The target is a plasmid stabilization protein from Rhizobiaceae.

Target sequence: MPVYRLEYHPRAEQDLVDIHKFIEDYSGKITADRKLAEIEAATYRLADLPKIGSIRDDLRPRLRAIPAAEKAVICFTVDDETRTVFIICVGYAGSNWERQIKGRK

Starting nanobody, numbered sequentially along its chain: QWQLVESGGGLVQAGGSLRLSCTASGFLLFLRPTGWYRQTAGNEREWVAFIKPLGETKYADSVKGRFTISRDNAKNTVYLQMNSLKPEDTAVYYCAANIVRRGKDTIYWGQGTPVTVSS

Predicted starting complex, target first:
């Protein structure tokens, strides 16, 4: 089966930068690097299995969410025509990601 | 704005070493395949090395054992350590990242950093 591409919303890329800094400030560089690698690995599972996770149509049409790295949530949609998973938001540890997703276009 | 900026090129004698750096702004390198190409005058760009998001590396046969690609995710930077340099390695070296936009693969290129290896 063809593997799906991963495309990142610019705000989702910024989420990852912010998460790295947050973890680095709290737990150090080694922990921050490891947690981002775990989040990255979870996003790559979506290339193979794009239609997993919780369906959150209440927040945004066709939105799905999966957990990652114990405290992270990856929010995405799936476009079958282009075989693309669109990563819209990554939340971490008490972030208000549900409010953030509503403000992203 | 999205940019890739290479640095570290220069003049070096054969047998010497150089380390090239490529830093991205506006996007994260570790989320996509990232690598190095090189180009001599009048020729097409030649692939040199890449690193995948999960860390797998690959090299062109002409540089295996001499060049090492690595990445520092916190600095959003990819490196090419070039050892045992030969005059044949003389080229402009370009950083490249494969980015999906609007469902299509697009390669983003840096401006290039020249490397000259004298005999």
């Amino acid at each position: 089966m063809p593997v799906y591409r991963l495309e990142y919303h610019p705000r989702a890329e910024q989420d990852l930068v912010d998460i790295h800094k947050f973890i680095e400030d709290y737990s150090g560089k080694i922990t921050a690097d490891r947690k981002l690698a775990e989040i990255e690995a979870a996003t790559y599972r979506l290339a193979d299995l794009p239609k997993i996770g919780s369906i959150r149509d209440d927040l945004r049409p066709r939105l799905r969410a999966i957990p990652a790295a114990e405290k992270a949530v990856i929010c995405f949609t799936v476009d079958d025509e282009t075989r693309t998973v669109f990563i819209i938001c990554v939340g971490y540890a008490g972030s208000n990601w549900e409010r953030q997703i509503k403000g992203r276009k | 704005q999205w940019q890739l900026v290479e640095s570290g090129g220069g003049l070096v004698q054969a047998g010497g070493s150089l380390r090239l750096s490529c830093t991205a702004s506006g996007f994260l390198l570790f989320l996509r395949p990232t690598g190095w190409y090189r180009q001599t005058a009048g020729n097409e760009r030649e692939w040199v090395a890449f690193i995948k998001p999960l860390g797998e590396t690959k090299y062109a046969d002409s540089v295996k054992g001499r060049f090492t690609i690595s990445r520092d995710n916190a600095k959003n930077t990819v490196y090419l350590q070039m050892n045992s340099l030969k005059p044949e390695d003389t080229a402009v070296y370009y950083c490249a990242a494969n980015i999906v936009r609007r469902g299509k693969d697009t390669i983003y290129w840096g401006q290039g950093t020249p490397v000259t290896v004298s005999s």

Every structure and every effect on binding described here is a computational prediction rather than a measurement.

What happens when the binder takes P to G at position 53 and K to R at position 104? P53, in CDR2, rests against target E40 and Y44, while K104, in CDR3, has no consistent partner. The variant ranks far worse than the start, which remains the running best. The variant has no reliable placement on the target. Glycine may give up useful packing and rigidity, though either mutation could be responsible.

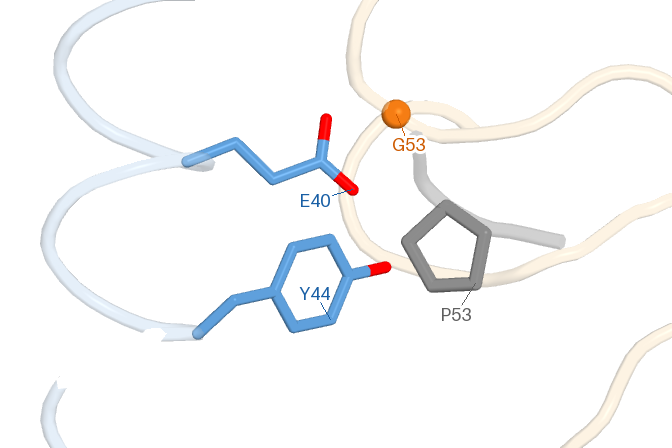
P to G at binder position 53 beside target E40 and Y44, with the old side chain gray, the new one orange and target residues blue. Only one of the repeated predictions is pictured each time, with dashes for its possible hydrogen bonds; a bond that most other predictions lack is treated as absent in the text.

How does L to F at position 31 fare? In CDR1, the binder's L31 touches target Y8, E13 and L16, and its backbone hydrogen-bonds to Y44. The predicted effect is negative. The binding mode becomes uncertain, perhaps because the larger ring is hard to accommodate in this version of the binder.

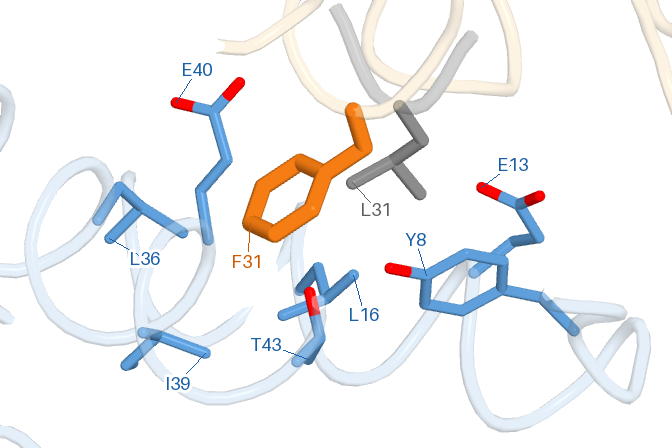
L to F at binder position 31, among target residues including Y8, E13 and L16.

What about V to N at position 100? This CDR3 valine lies against R5 and E7 on a target strand. The variant ranks far worse, and its contacts cannot be assigned. A polar amide is probably a poor substitute for valine against the hydrocarbon portions of those charged side chains.

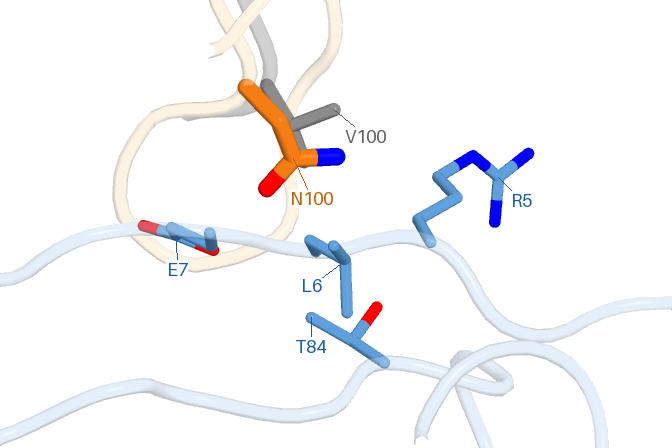
V to N at binder position 100, overlaid on the starting pose near target R5, L6, E7 and T84.

What follows from pairing F to S at position 30 with R to Y at position 32? In CDR1, F30 contacts target L36 and E40, and R32 forms a salt bridge with target E13. The pair ranks worse. No dependable complex emerges; tyrosine lacks the charge for that salt bridge, but this variant cannot separate the two mutations.

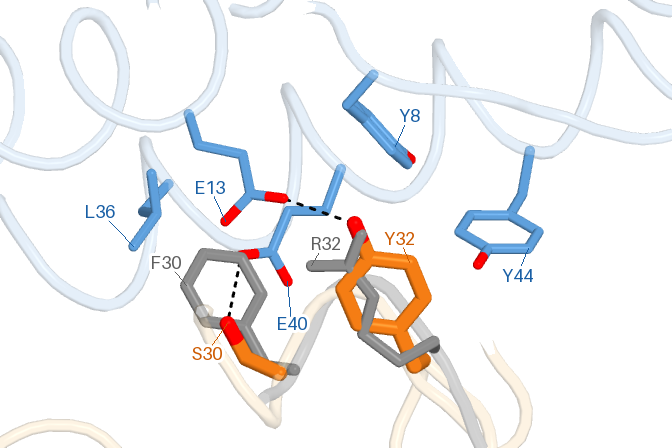
F to S at binder position 30 and R to Y at position 32, with target Y8, E13, L36, E40 and Y44.

And if F to S at position 30 comes with R to G at position 102? F30 again starts against target L36 and E40, while R102, in CDR3, makes a backbone hydrogen bond to target E7. The predicted effect is strongly positive, and both mutations enter the running best. S30 hydrogen-bonds to E40, and G102 keeps the backbone bond. Binder L31 gains contact with E40, and binder L54 trades E40 for Y44. A hydroxyl may suit the acidic E40 better than a phenyl ring does, and glycine may ease CDR3 against the strand, but neither can take the credit alone.

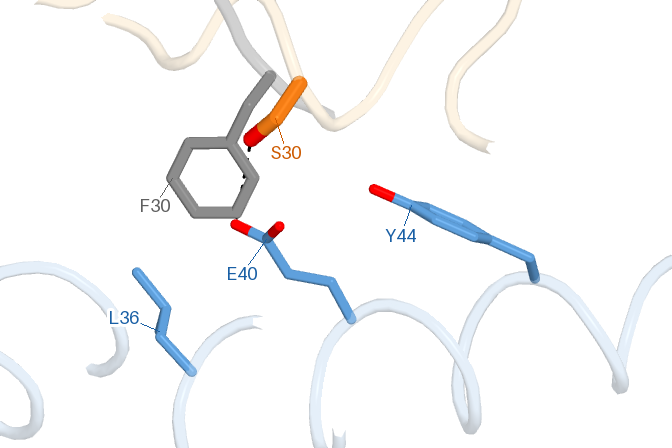
F to S at binder position 30, near target L36, E40 and Y44.

What does S to G at position 30 do? The serine of the running best hydrogen-bonds to E40 on a target helix. This variant ranks worse. Glycine only grazes E40, so the missing hydroxyl is a plausible cause, possibly along with a looser loop.

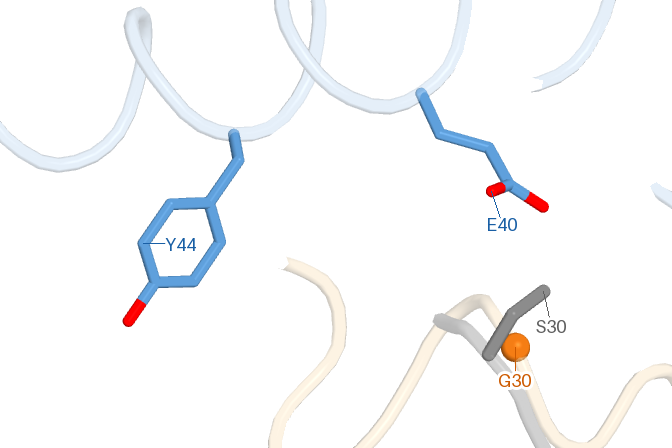
S to G at binder position 30, with target E40 and Y44.

How do L to Y at position 54 and V to T at position 100 work out? L54, in CDR2, touches target A41 and Y44, and V100 now lies across target R5, L6 and E7. Together the mutations have a large negative predicted effect, leaving the binder's position unresolved. Tyrosine adds bulk and threonine swaps a methyl for a hydroxyl, and either might disturb the packing.

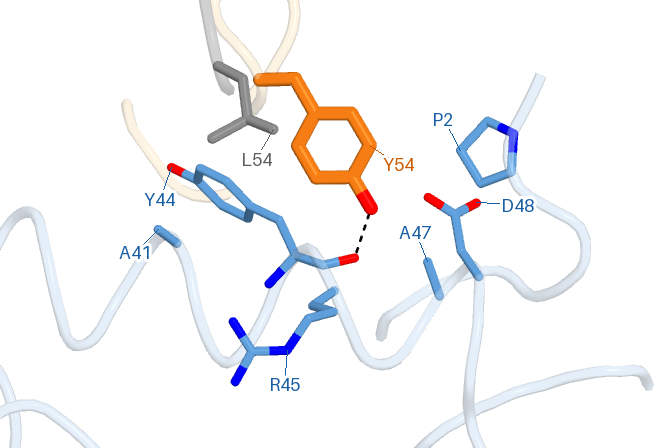
L to Y at binder position 54, among target residues including A41, Y44, R45 and D48.

Where does F to Y at position 27, combined with V to K at position 100, rank? F27, in CDR1, just brushes target E13, whereas V100 covers R5, L6 and E7. The combination ranks far worse and yields no trustworthy pose. A long, positive lysine beside target R5 is a reasonable suspect, although the tyrosine cannot be cleared.

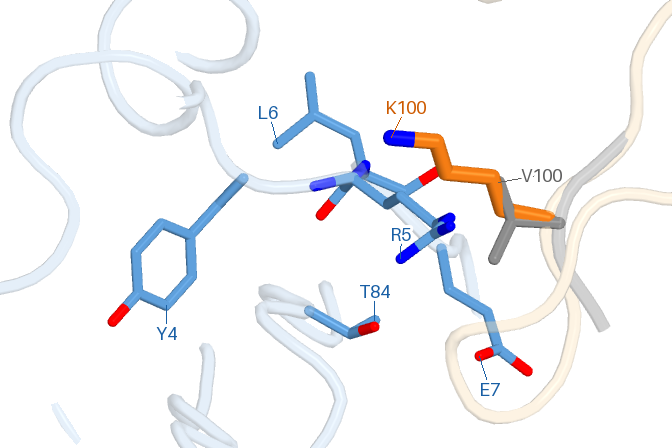
V to K at binder position 100, overlaid on the running best's pose near target R5, L6 and E7.

What comes of V to H at position 100 on its own? It replaces the same valine over target R5, L6 and E7. The predicted effect is strongly negative. The interface cannot be modelled with confidence, and a polar ring presumably fits poorly where a compact, nonpolar branch sat.

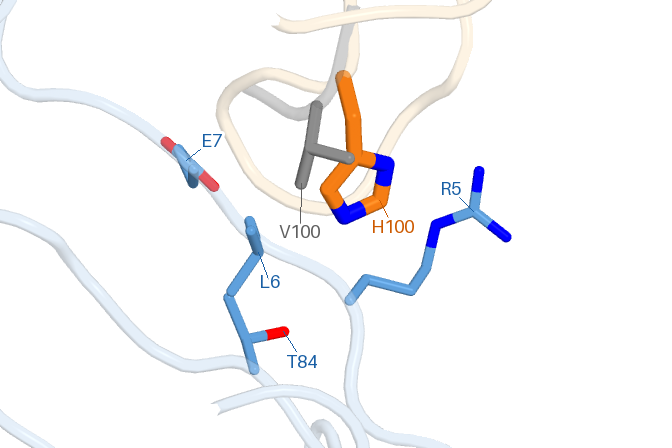
V to H at binder position 100, with target R5, L6, E7 and T84.

How does the binder respond to S to L at position 30? The serine's partner is target E40, through a hydrogen bond. Leucine ranks far worse, with no settled binding mode. It probably puts a greasy group beside the carboxylate while offering it no hydrogen-bond donor.

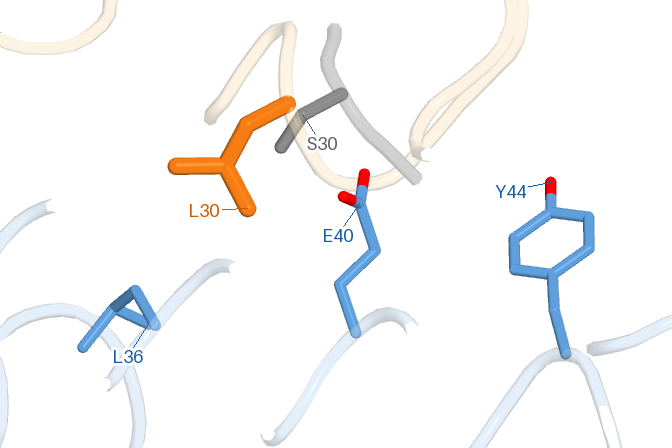
S to L at binder position 30, beside target L36, E40 and Y44.

What if P to L at position 53 accompanies G to Y at position 103? P53 leans on target Y44, and G103, in CDR3, makes a backbone hydrogen bond to target E7. The predicted effect is large and negative. The new contacts are unknown, but proline restrains a backbone and glycine permits unusual turns, so either mutation could reshape its loop.

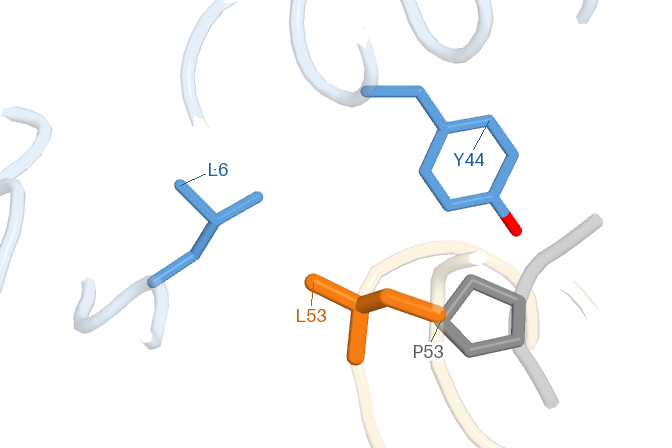
P to L at binder position 53, with target L6 and Y44.

What is the effect of L to Y at position 31? In the running best, this leucine sits among target Y8, E13, L16 and E40. The variant ranks worse. Tyrosine leaves E13, reaches L36 and I39, and hydrogen-bonds to the backbone of L36 and E40, while its own backbone bonds to Y44. Binder W2 and F27 settle against target E13, and binder L28 against L36. However, the hydrogen bonds from binder L28 to E13 and from S30 to E40 disappear, as does the contact between binder L54 and target A41. Burying the hydroxyl may be costly, but the contacts alone do not explain the result.

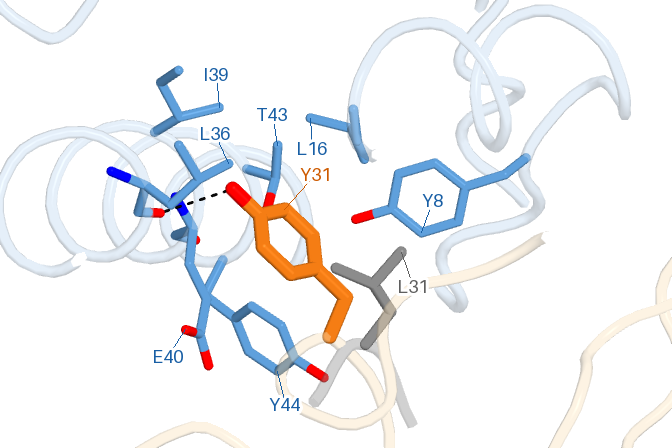
L to Y at binder position 31, among target residues including Y8, L16, L36, I39 and E40.

How about L to I at position 31 with R to N at position 32? L31 touches target Y8, E13, L16 and E40, and R32 pairs with the charge of E13. This variant ranks far worse and cannot be placed reliably. Short, neutral asparagine cannot keep the salt bridge, and isoleucine's different branching may also matter.

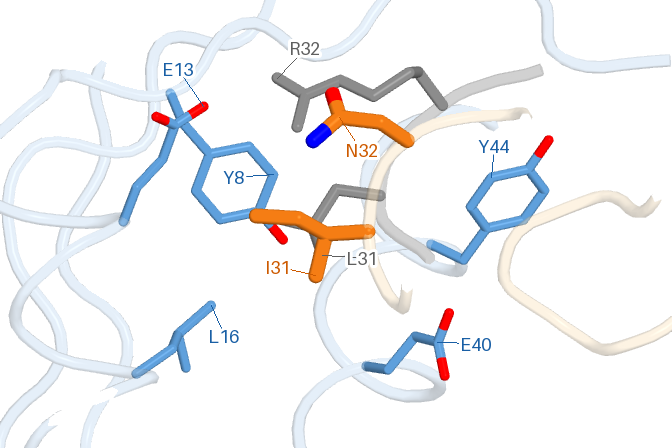
L to I at binder position 31 and R to N at position 32, with target Y8, E13, L16, E40 and Y44.

What does L to F at position 31 do in a binder carrying S30 and G102? The leucine's neighbours are still target Y8, E13, L16 and E40. Here the predicted effect is positive, and F31 joins the running best. The ring contacts Y8, L16, L36, I39 and E40, spanning a largely hydrophobic patch. The gains and losses elsewhere match those seen with tyrosine, including the loss of S30's hydrogen bond, which suggests that the patch welcomes a ring but not its hydroxyl. The same mutation ranks worse in the starting design, possibly because a bulky F30 next door crowds it, although position 102 differs too.

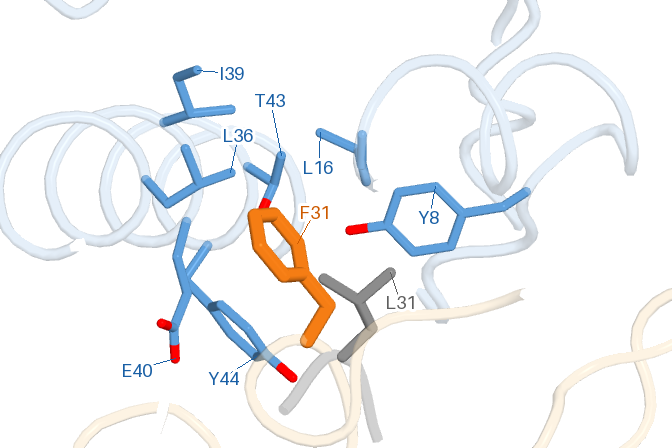
L to F at binder position 31, among target residues including Y8, L16, L36, I39 and E40.

How does R to Y at position 32 fare by itself? In the running best, the binder's R32 still forms its salt bridge with target E13. The variant ranks far worse, and how it sits on the target is unclear. Neutral tyrosine cannot balance the glutamate's charge, so the lost salt bridge is the likely cause, which also fits the two paired variants that replace this arginine.

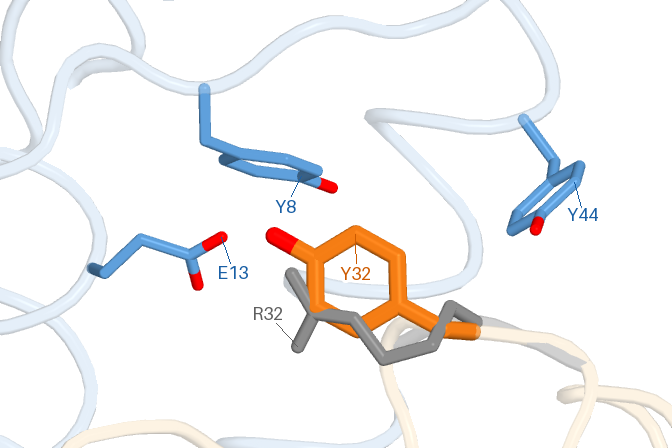
R to Y at binder position 32, overlaid on the running best's pose near target Y8, E13 and Y44.

What happens with S to R at position 30? With F31 in place, the serine makes only glancing contact with target E40. Arginine ranks better and is carried into the running best. It forms salt bridges with target D33 and E40 and lies along L36. Binder framework residue N73 gains a hydrogen bond to D33, while binder L28 loses contact with L36. Arginine's length probably lets it engage both acids while its hydrocarbon stem covers the leucine between them.

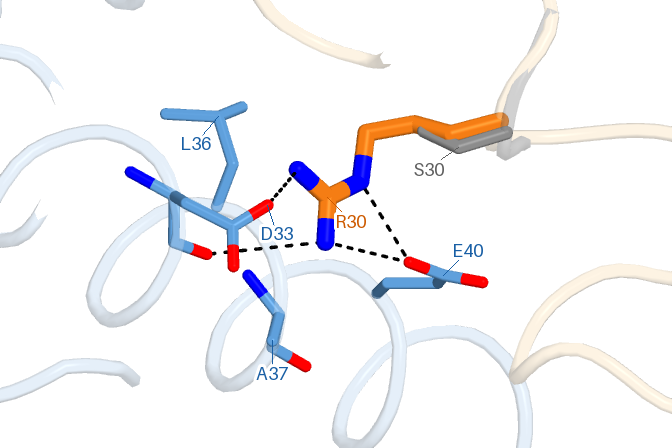
S to R at binder position 30, with target D33, L36, A37 and E40.

The best design overall carries F to R at position 30, L to F at position 31 and R to G at position 102. It ranks far better than the start, and its interface is predicted with confidence.

Final sequence: QWQLVESGGGLVQAGGSLRLSCTASGFLLRFRPTGWYRQTAGNEREWVAFIKPLGETKYADSVKGRFTISRDNAKNTVYLQMNSLKPEDTAVYYCAANIVRGGKDTIYWGQGTPVTVSS

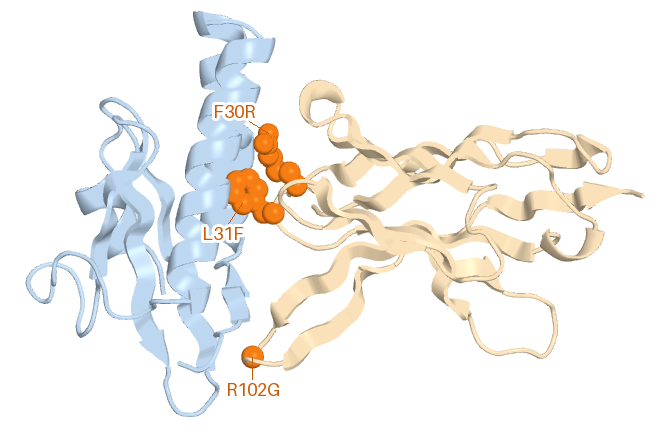
The whole final complex, with the target pale blue, the binder pale orange and the side chains that differ from the start as orange spheres.

Against this target, the predictions favor a CDR1 with a nonpolar ring between two positive charges. Binder F31 covers the patch formed by target Y8, L16, L36 and I39, while R30 pairs with target D33 and E40 and R32 with target E13. Binder W2, F27, L28, P53 and L54 add packing along the target helices. Along the target strand, the favored CDR3 has a compact, nonpolar valine at 100, glycines at 102 and 103 making backbone hydrogen bonds to target E7, and an acidic D105 opposite target R5.

The predictions argue against polar or charged replacements at binder position 100, glycine or leucine at 30, tyrosine at 31, and giving up the arginine at 32. Mutations at 53, 54 and 103 rank far worse but appear only in pairs, so the case for keeping those residues is less direct. Phenylalanine at 31 is favored only after positions 30 and 102 have changed, so a side chain is best judged within the sequence that will carry it.